# Side-chain choices in a minibinder for a DUF3303 protein

The target is a DUF3303 domain-containing protein from a Thermoplasmata archaeon.

Target sequence: MSTMRVVIILFRLPKGSSNAEHQEFRRKFYGRDTSTWGGKYRYRLHGLLDEIPHMRFLSGAIMVKKEHLQMVEDLLQRFSAEYIWREVKPWDEDLQALSVSPE

Starting minibinder: MEIKYSVKKGNKTLEELQTQLNNLLLELEKRGYDAVIFIAPSPDGRVEALVVYQDPKDPEADLARFSAPLKSEEELKELIKNLPSNGIKLFYQ

Modelled complex:
């Protein structure tokens, strides 16, 4: 009876957005890997996607559970991003990826 | 009729991707489906294309995923330039 509902979200920042706006968006949305000591120590500065199950296809294209759509929309709207979303029929491997809880 | 173009490992050449993508888009146009295409380079030296398409009578859309090696930005621009433009929304990063 119950099935996982998933959406794909396609997005981009408005034309004319500054480099600073792009960097702040990427940090807040995707998070950021960083390292010290020439790569010996690695850690992650968490973004929104680190907090929810998701699948990244490309920069600007993600799949999330429908219950997380509003959370993503809120952040996208804060940056005045252009976006569309569609509820989609996921493949089994997409469902498996979305069933893994984030750390 | 079921349309499935999902290639996880991707195409061996950009020409193969372009052929598969064009074939899908022509079929979608023939059927009157809505479609949105997202195309972007990936960090691993490939291009990826994602087609989200939907029979107007189906509340859920389908996905087709294409990938191929990408040698240059010029190839990416040419791929985008050669896409059918009729009735299709394009997102490009």
């Amino acid at each position: 009876m119950s099935t996982m509902r998933v959406v794909i979200i396609l997005f981009r920042l408005p034309k004319g957005s500054s480099n600073a706006e792009h960097q702040e968006f990427r940090r807040k949305f995707y998070g950021r890997d960083t390292s010290t000591w020439g790569g010996k120590y690695r850690y992650r500065l968490h973004g929104l996607l680190d907090e929810i199950p998701h699948m990244r296809f490309l920069s600007g294209a993600i799949m999330v559970k429908k219950e997380h759509l509003q959370m993503v929309e809120d952040l996208l709207q804060r940056f005045s991003a252009e976006y569309i979303w569609r509820e989609v029929k996921p493949w089994d491997e997409d469902l498996q990826a979305l069933s893994v809880s984030p750390e | 009729m079921e349309i499935k173009y999902s290639v996880k490992k991707g195409n061996k050449t950009l020409e193969e991707l372009q052929t598969q993508l064009n074939n899908l888009l022509l079929e979608l146009e023939k059927r009157g489906y809505d479609a949105v295409i997202f195309i972007a380079p990936s960090p691993d030296g490939r291009v990826e294309a994602l087609v989200v398409y939907q029979d107007p009578k189906d509340p859920e859309a389908d996905l087709a995923r294409f990938s191929a090696p990408l040698k240059s930005e010029e190839e990416l621009k040419e791929l985008i330039k050669n896409l059918p433009s009729n009735g299709i929304k394009l997102f490009y990063q």

All structures and outcomes here are computed predictions, assessed at the binding interface, rather than measurements.

## The binder's sheet and its edges

The first step mutates the binder with S6->V, E48->Q, L50->I and Q93->F. Helical S6 touches target W91, while on strand 2, E48 rests on target L58 and L50 on target I8 and F57. Loop residue Q93 hydrogen-bonds to the backbone of target S59.

The mutant's predicted binding is diminished. Q48 keeps its contact, but I50 loses target I8, and V6 and F93 find no steady partner. Phenylalanine's side chain cannot hydrogen-bond as glutamine's does, which may contribute.

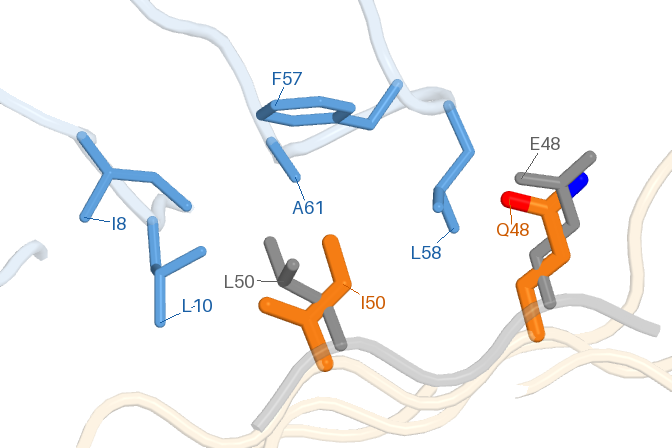
L50->I and E48->Q near target I8, F57 and L58, with old side chains gray, new ones orange and target residues blue. Each close-up shows one of several predicted models, with close polar atoms joined by dashes; only those that persist from model to model count as bonds in the text.

Next come L17->A, in helix 2 and out of contact, and A40->D, on strand 1, where alanine grazes target L58. The predicted affinity trails far behind that of the starting design, still our working design. No reliable complex emerges. A charge beside leucine could be costly, as could a hole in the binder's core.

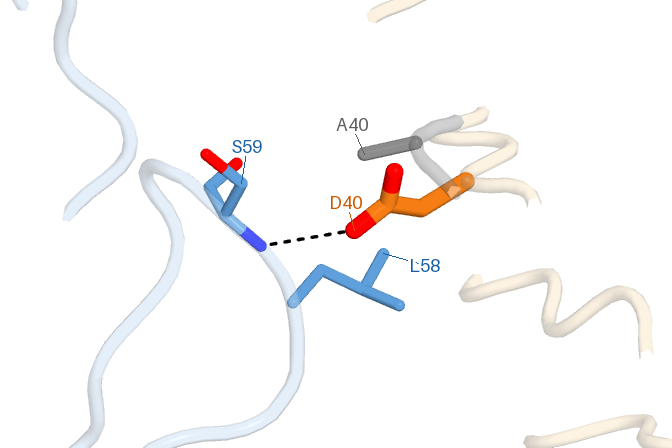
A40->D beside target L58 and S59.

S42->T changes a strand 1 residue with no steady contact, and L90->I a strand 4 residue that brushes target R12. All told, this variant is predicted to bind much more weakly. T42 grazes target L58 and I90 still brushes R12. Elsewhere, binder R65 loses its salt bridge to target D94, and binder F91 leaves target L10. The local contacts do not explain these losses.

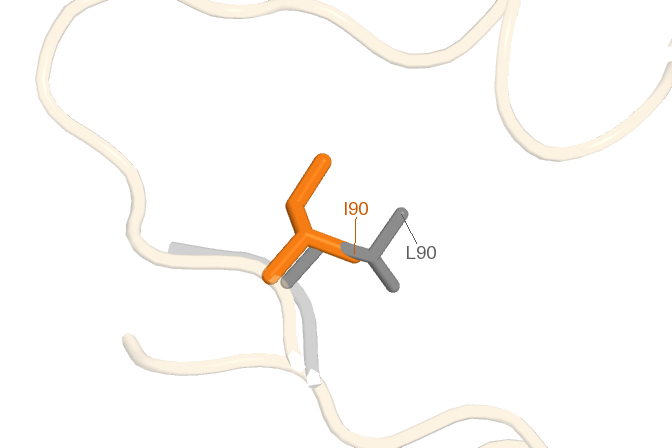
Close-up of L90->I.

The next step combines E29->K, V36->A, D58->E and Q93->N. Helical E29 has no steady contact, V36 on strand 1 covers target L10 and I84, loop residue D58 pairs with target K89, and Q93 bonds to target S59.

This binder underperforms the working design in the prediction. K29 stays uninvolved and N93 keeps the hydrogen bond, but A36 hardly reaches its partners, and the salt bridges from binder positions 58 and 65 vanish. New packing against target K89 and I84 apparently does not compensate.

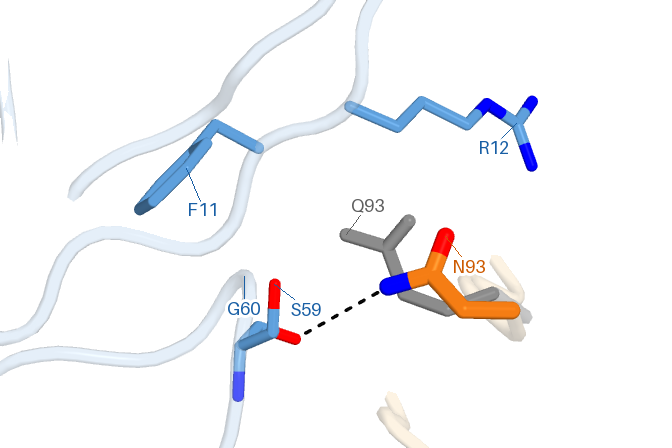
Q93->N near target F11, R12, S59 and G60.

F38->Y and L50->F alter the hydrophobic face. On strand 1, F38 spans target L10 and L58 through A61, while L50 meets target I8 and F57. If both are introduced, the predicted verdict is severe impairment, with no dependable binding pose. Both side chains grow, so crowding is plausible.

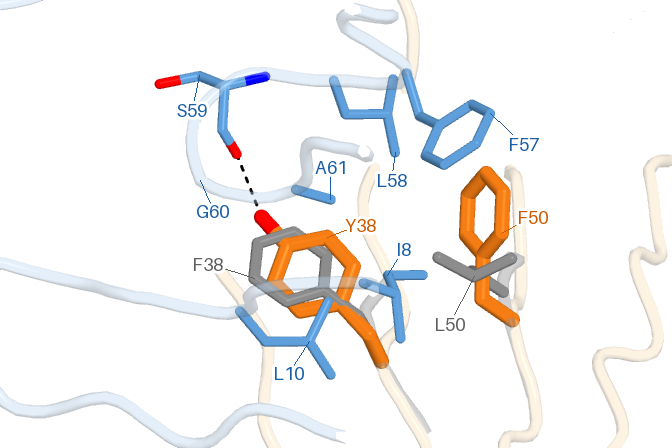
F38->Y and L50->F against target I8, L10, F57 and L58.

## Beside target L58 and the E87–K89 stretch

E48->Y replaces the glutamate on target L58. E60->S replaces a loop glutamate that touches target K89 and E87, the latter a like charge.

The pair is predicted to bind more tightly and becomes the working design. Y48 lies on target L58, and S60 touches target E87 and V88 and makes a backbone hydrogen bond with K89. Binder L63 shifts from target V88 to F57, and L50 leaves target I8. An aromatic ring probably suits leucine better than a carboxylate does. Relief of repulsion could also help.

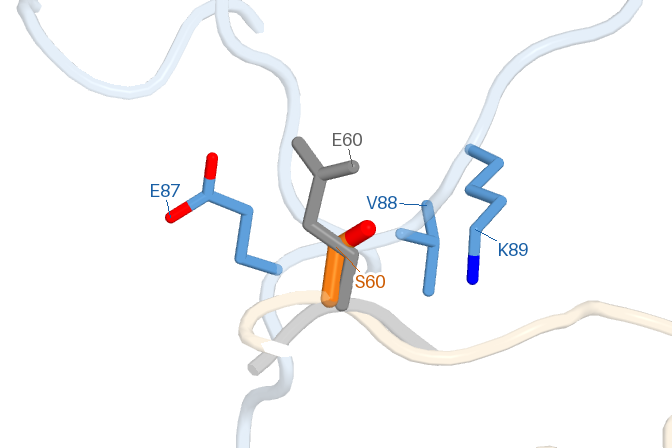
E60->S beside target E87, V88 and K89.

Q54->H changes a strand 2 residue that skims target R86. F91->L changes the strand 4 ring lying across target L10, F11, R12, E82 and Y83. Predicted binding is sharply diminished. H54 has no steady partner, L91 holds only target L10, and binder S60 loses its contacts. Leucine seems too small to cover this broad patch.

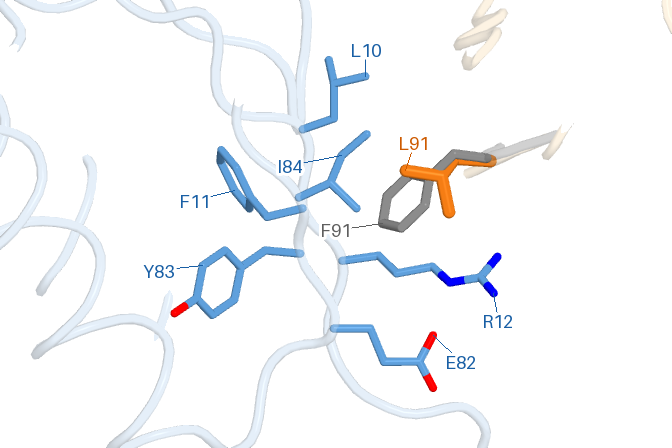
F91->L among target L10, F11, R12, E82 and Y83.

S6->Q lengthens a residue that now barely reaches target W91, and S60->E restores glutamate beside target E87 through K89. The predicted affinity roughly equals that of the working design, which stays. Q6 settles against target W91, while E60 gives up the backbone bond and again faces E87. These effects may cancel, or Y48 may account for most of the earlier gain.

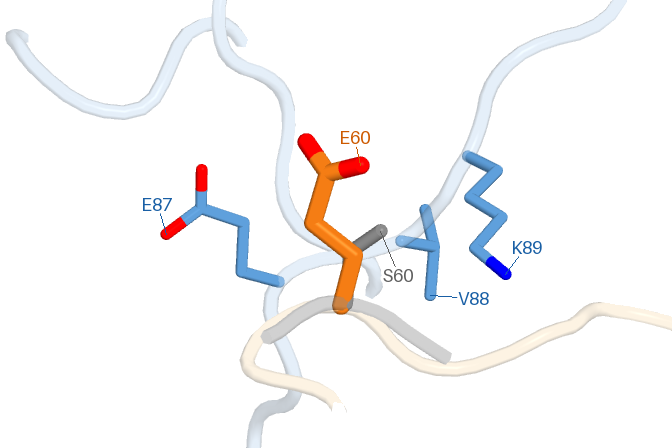
S60->E next to target E87, V88 and K89.

## The hydrophobic face and its salt bridges

This step joins F38->Q, D58->N, K89->H and F91->L. Both phenylalanines rest on target L10 and nearby residues, D58 pairs with target K89, and the binder's own K89, on strand 4, has no steady contact.

All told, the variant is expected to bind far more weakly, and no pose can be trusted. Losing both rings and a salt-bridging charge may be too much at once.

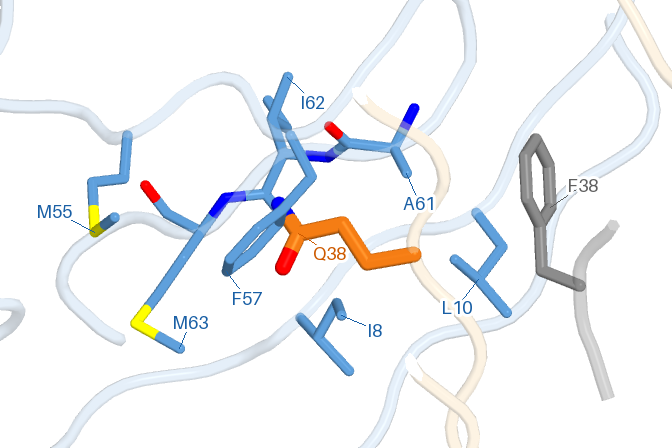
F38->Q, overlaid on the working design's pose, near target I8, L10, F57 and A61.

S6->Q returns, again by target W91, with Y48->E removing the ring from target L58. This binder underperforms the working design in the model. Q6 contacts target W91, E48 still touches L58, and binder D34 gains a salt bridge to target R86. Since Q6 was tolerated earlier, losing tyrosine is the likelier cause.

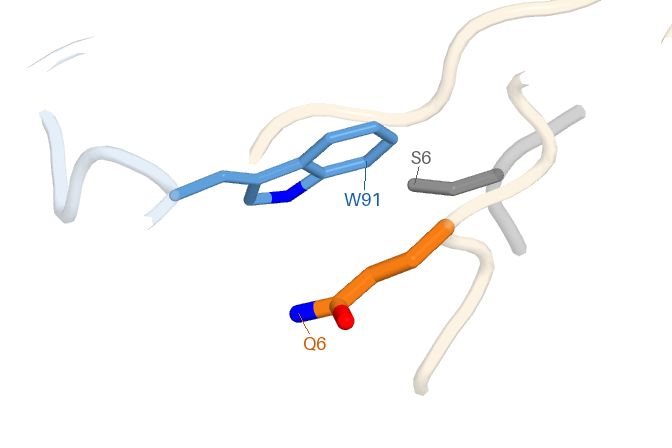
S6->Q beside target W91.

Next are L50->V, D58->Y, R65->M and Y92->F. L50 touches target F57, D58 pairs with target K89, and Y92 on strand 4 grazes target R12. R65, on strand 3, lies along target F57 and W91 and pairs with D94.

With these introduced, the prediction is major impairment. V50 only skims target I8 and L58, Y58 has no steady contact, M65 keeps only F57, and F92 still grazes R12. Uncharged replacements cannot make either salt bridge, which probably matters.

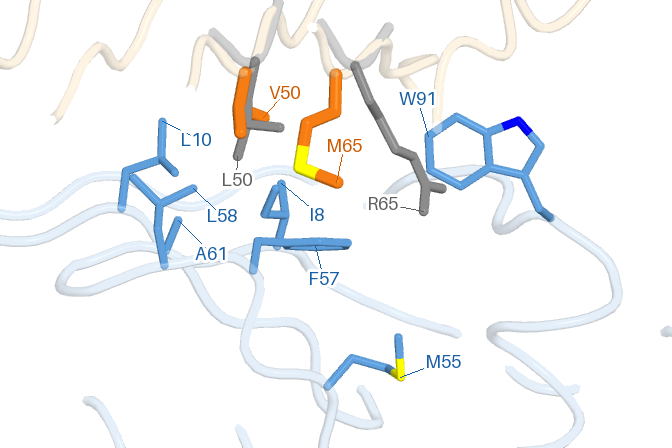
R65->M and L50->V near target I8, F57, L58 and W91.

S6->W, F38->Q, Y92->Q and Q93->D come together. F38 sits against target L10, L58, G60 and A61. The others make glancing contacts: S6 with target W91, Y92 with R12, and Q93 around R12 and S59.

The combination is predicted to bind far more loosely, without a credible pose. A polar amide may suit the hydrophobic site at 38 poorly, though it is not tested alone.

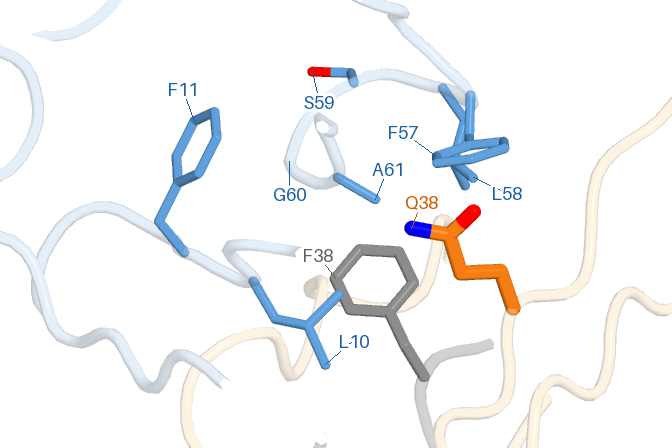
F38->Q, overlaid on the working design's pose, near target L10, L58, G60 and A61.

## Strand 3 and its neighbors

L50->I, at target F57, accompanies A61->Q, D62->E and R65->I on strand 3. The A61 backbone hydrogen-bonds to target E87 and K89, D62 pairs with target K89, and R65 with target D94.

The mutant's predicted binding is greatly diminished, and its placement is uncertain. The mutations may disturb the backbone pairing, and isoleucine cannot supply arginine's charge.

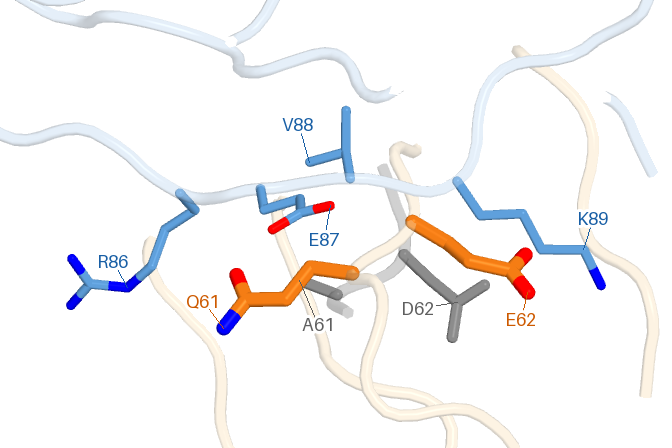
A61->Q and D62->E along target R86, E87, V88 and K89.

F38->W and F91->L alter the rings on target L10, while S60->D and D62->F alter residues that bond to target K89. The predicted affinity falls well short of the working design's. W38 keeps most of its partners, but L91 barely reaches the target and D60 disengages. F62 touches target K89 without a salt bridge, and binder D58 loses its bridge too. Weaker packing and lost charge pairs probably both count.

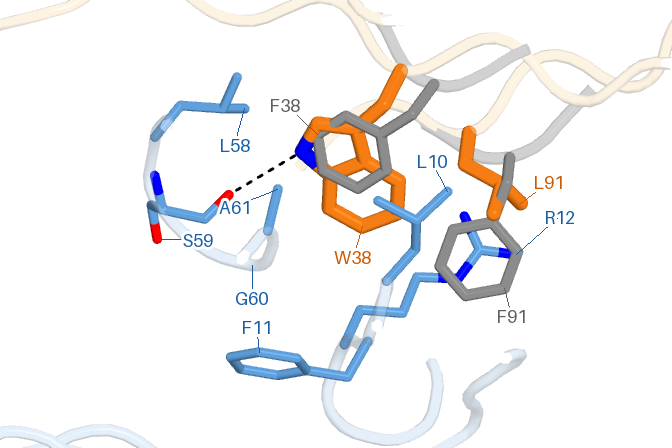
F38->W and F91->L near target L10, R12, L58 and G60.

L50->W and R65->L change two residues on target F57, with R65 also reaching target W91 and D94. All told, this variant is modelled as binding far more weakly, with no convincing pose. Tryptophan may overfill its site, and leucine forfeits the salt bridge.

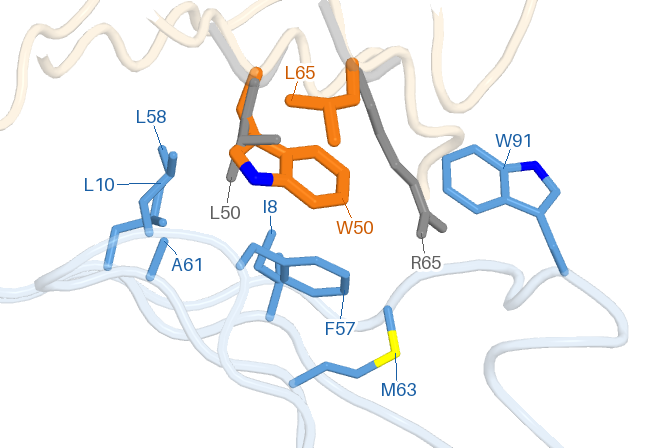
L50->W and R65->L around target I8, F57 and W91.

## Around target L10, F57 and L58

S6->Q and S60->E, by target W91 and E87 through K89, now join L28->A and F38->A. L28, in helix 2, has no steady contact, while F38 covers target L10, L58, G60 and A61.

This binder outperforms the working design in the prediction and replaces it. Q6 brushes target M55, F57, E93 and D94, E60 contacts E87 through K89, and A28 stays clear. A38 retains only target L10, but binder V36 gains L10, A40 gains L58, and D34 pairs with R86.

Because Q6 and E60 together were neutral earlier, one or both alanines probably make the difference. Removing the ring at 38 may let neighboring residues settle closer.

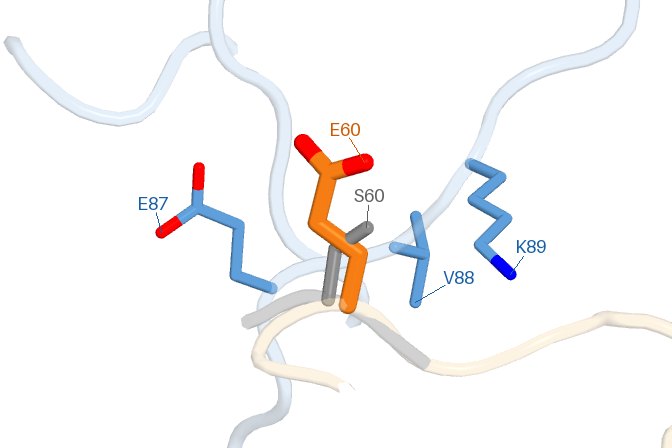
S60->E alongside target E87, V88 and K89.

P41->A changes a strand 1 residue with no steady contact, and L50->I a leucine that again meets target I8 and F57. If both are introduced, the predicted verdict is severe impairment. A41 remains uninvolved, while I50 trades target I8 for L58. Isoleucine's branching may fit poorly, or losing proline may reshape the strand.

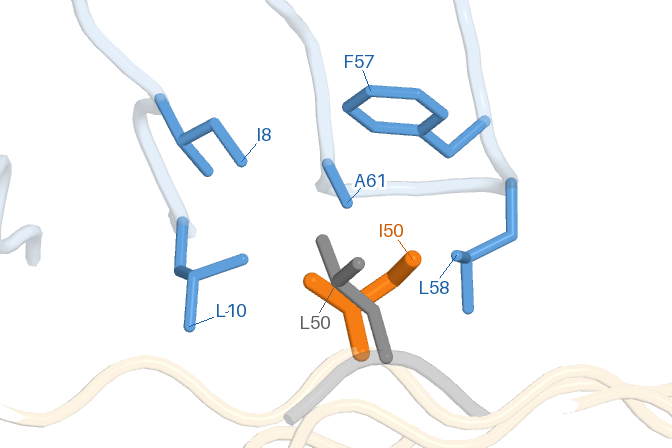
L50->I near target I8, F57 and L58.

## What the target wants

The best design carries S6->Q, L28->A, F38->A and E48->Y. Its interface is modelled with confidence, and it is predicted to bind far better than the start.

Final minibinder: MEIKYQVKKGNKTLEELQTQLNNLLLEAEKRGYDAVIAIAPSPDGRVYALVVYQDPKDPEADLARFSAPLKSEEELKELIKNLPSNGIKLFYQ

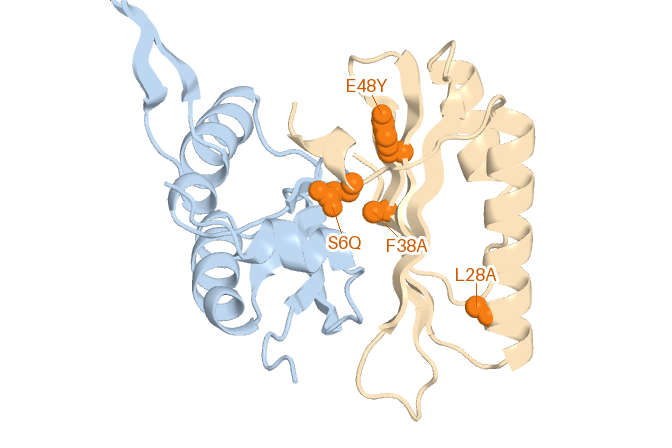
The final complex, with the target pale blue, the binder pale orange and side chains that differ from the start as orange spheres.

The predictions favor a closely fitted hydrophobic face: binder V36 on target L10 and I84, Y48 on target L58, L50, V52 and L63 around target I8, and the F91 ring across target L10 through R12, Y83 and I84. Alanine suits binder positions 38 and 40.

Around that face, they favor binder D58 and D62 at target K89, R65 at target D94, D34 at target R86, and the A61 backbone paired with target E87 and K89. Binder position 60 tolerates serine or glutamate.

They argue against replacing binder L50 or R65, shrinking F91, removing the acids that meet target K89, or putting polar side chains at 38 and 40. Since mutations always came in groups, each preference remains an inference.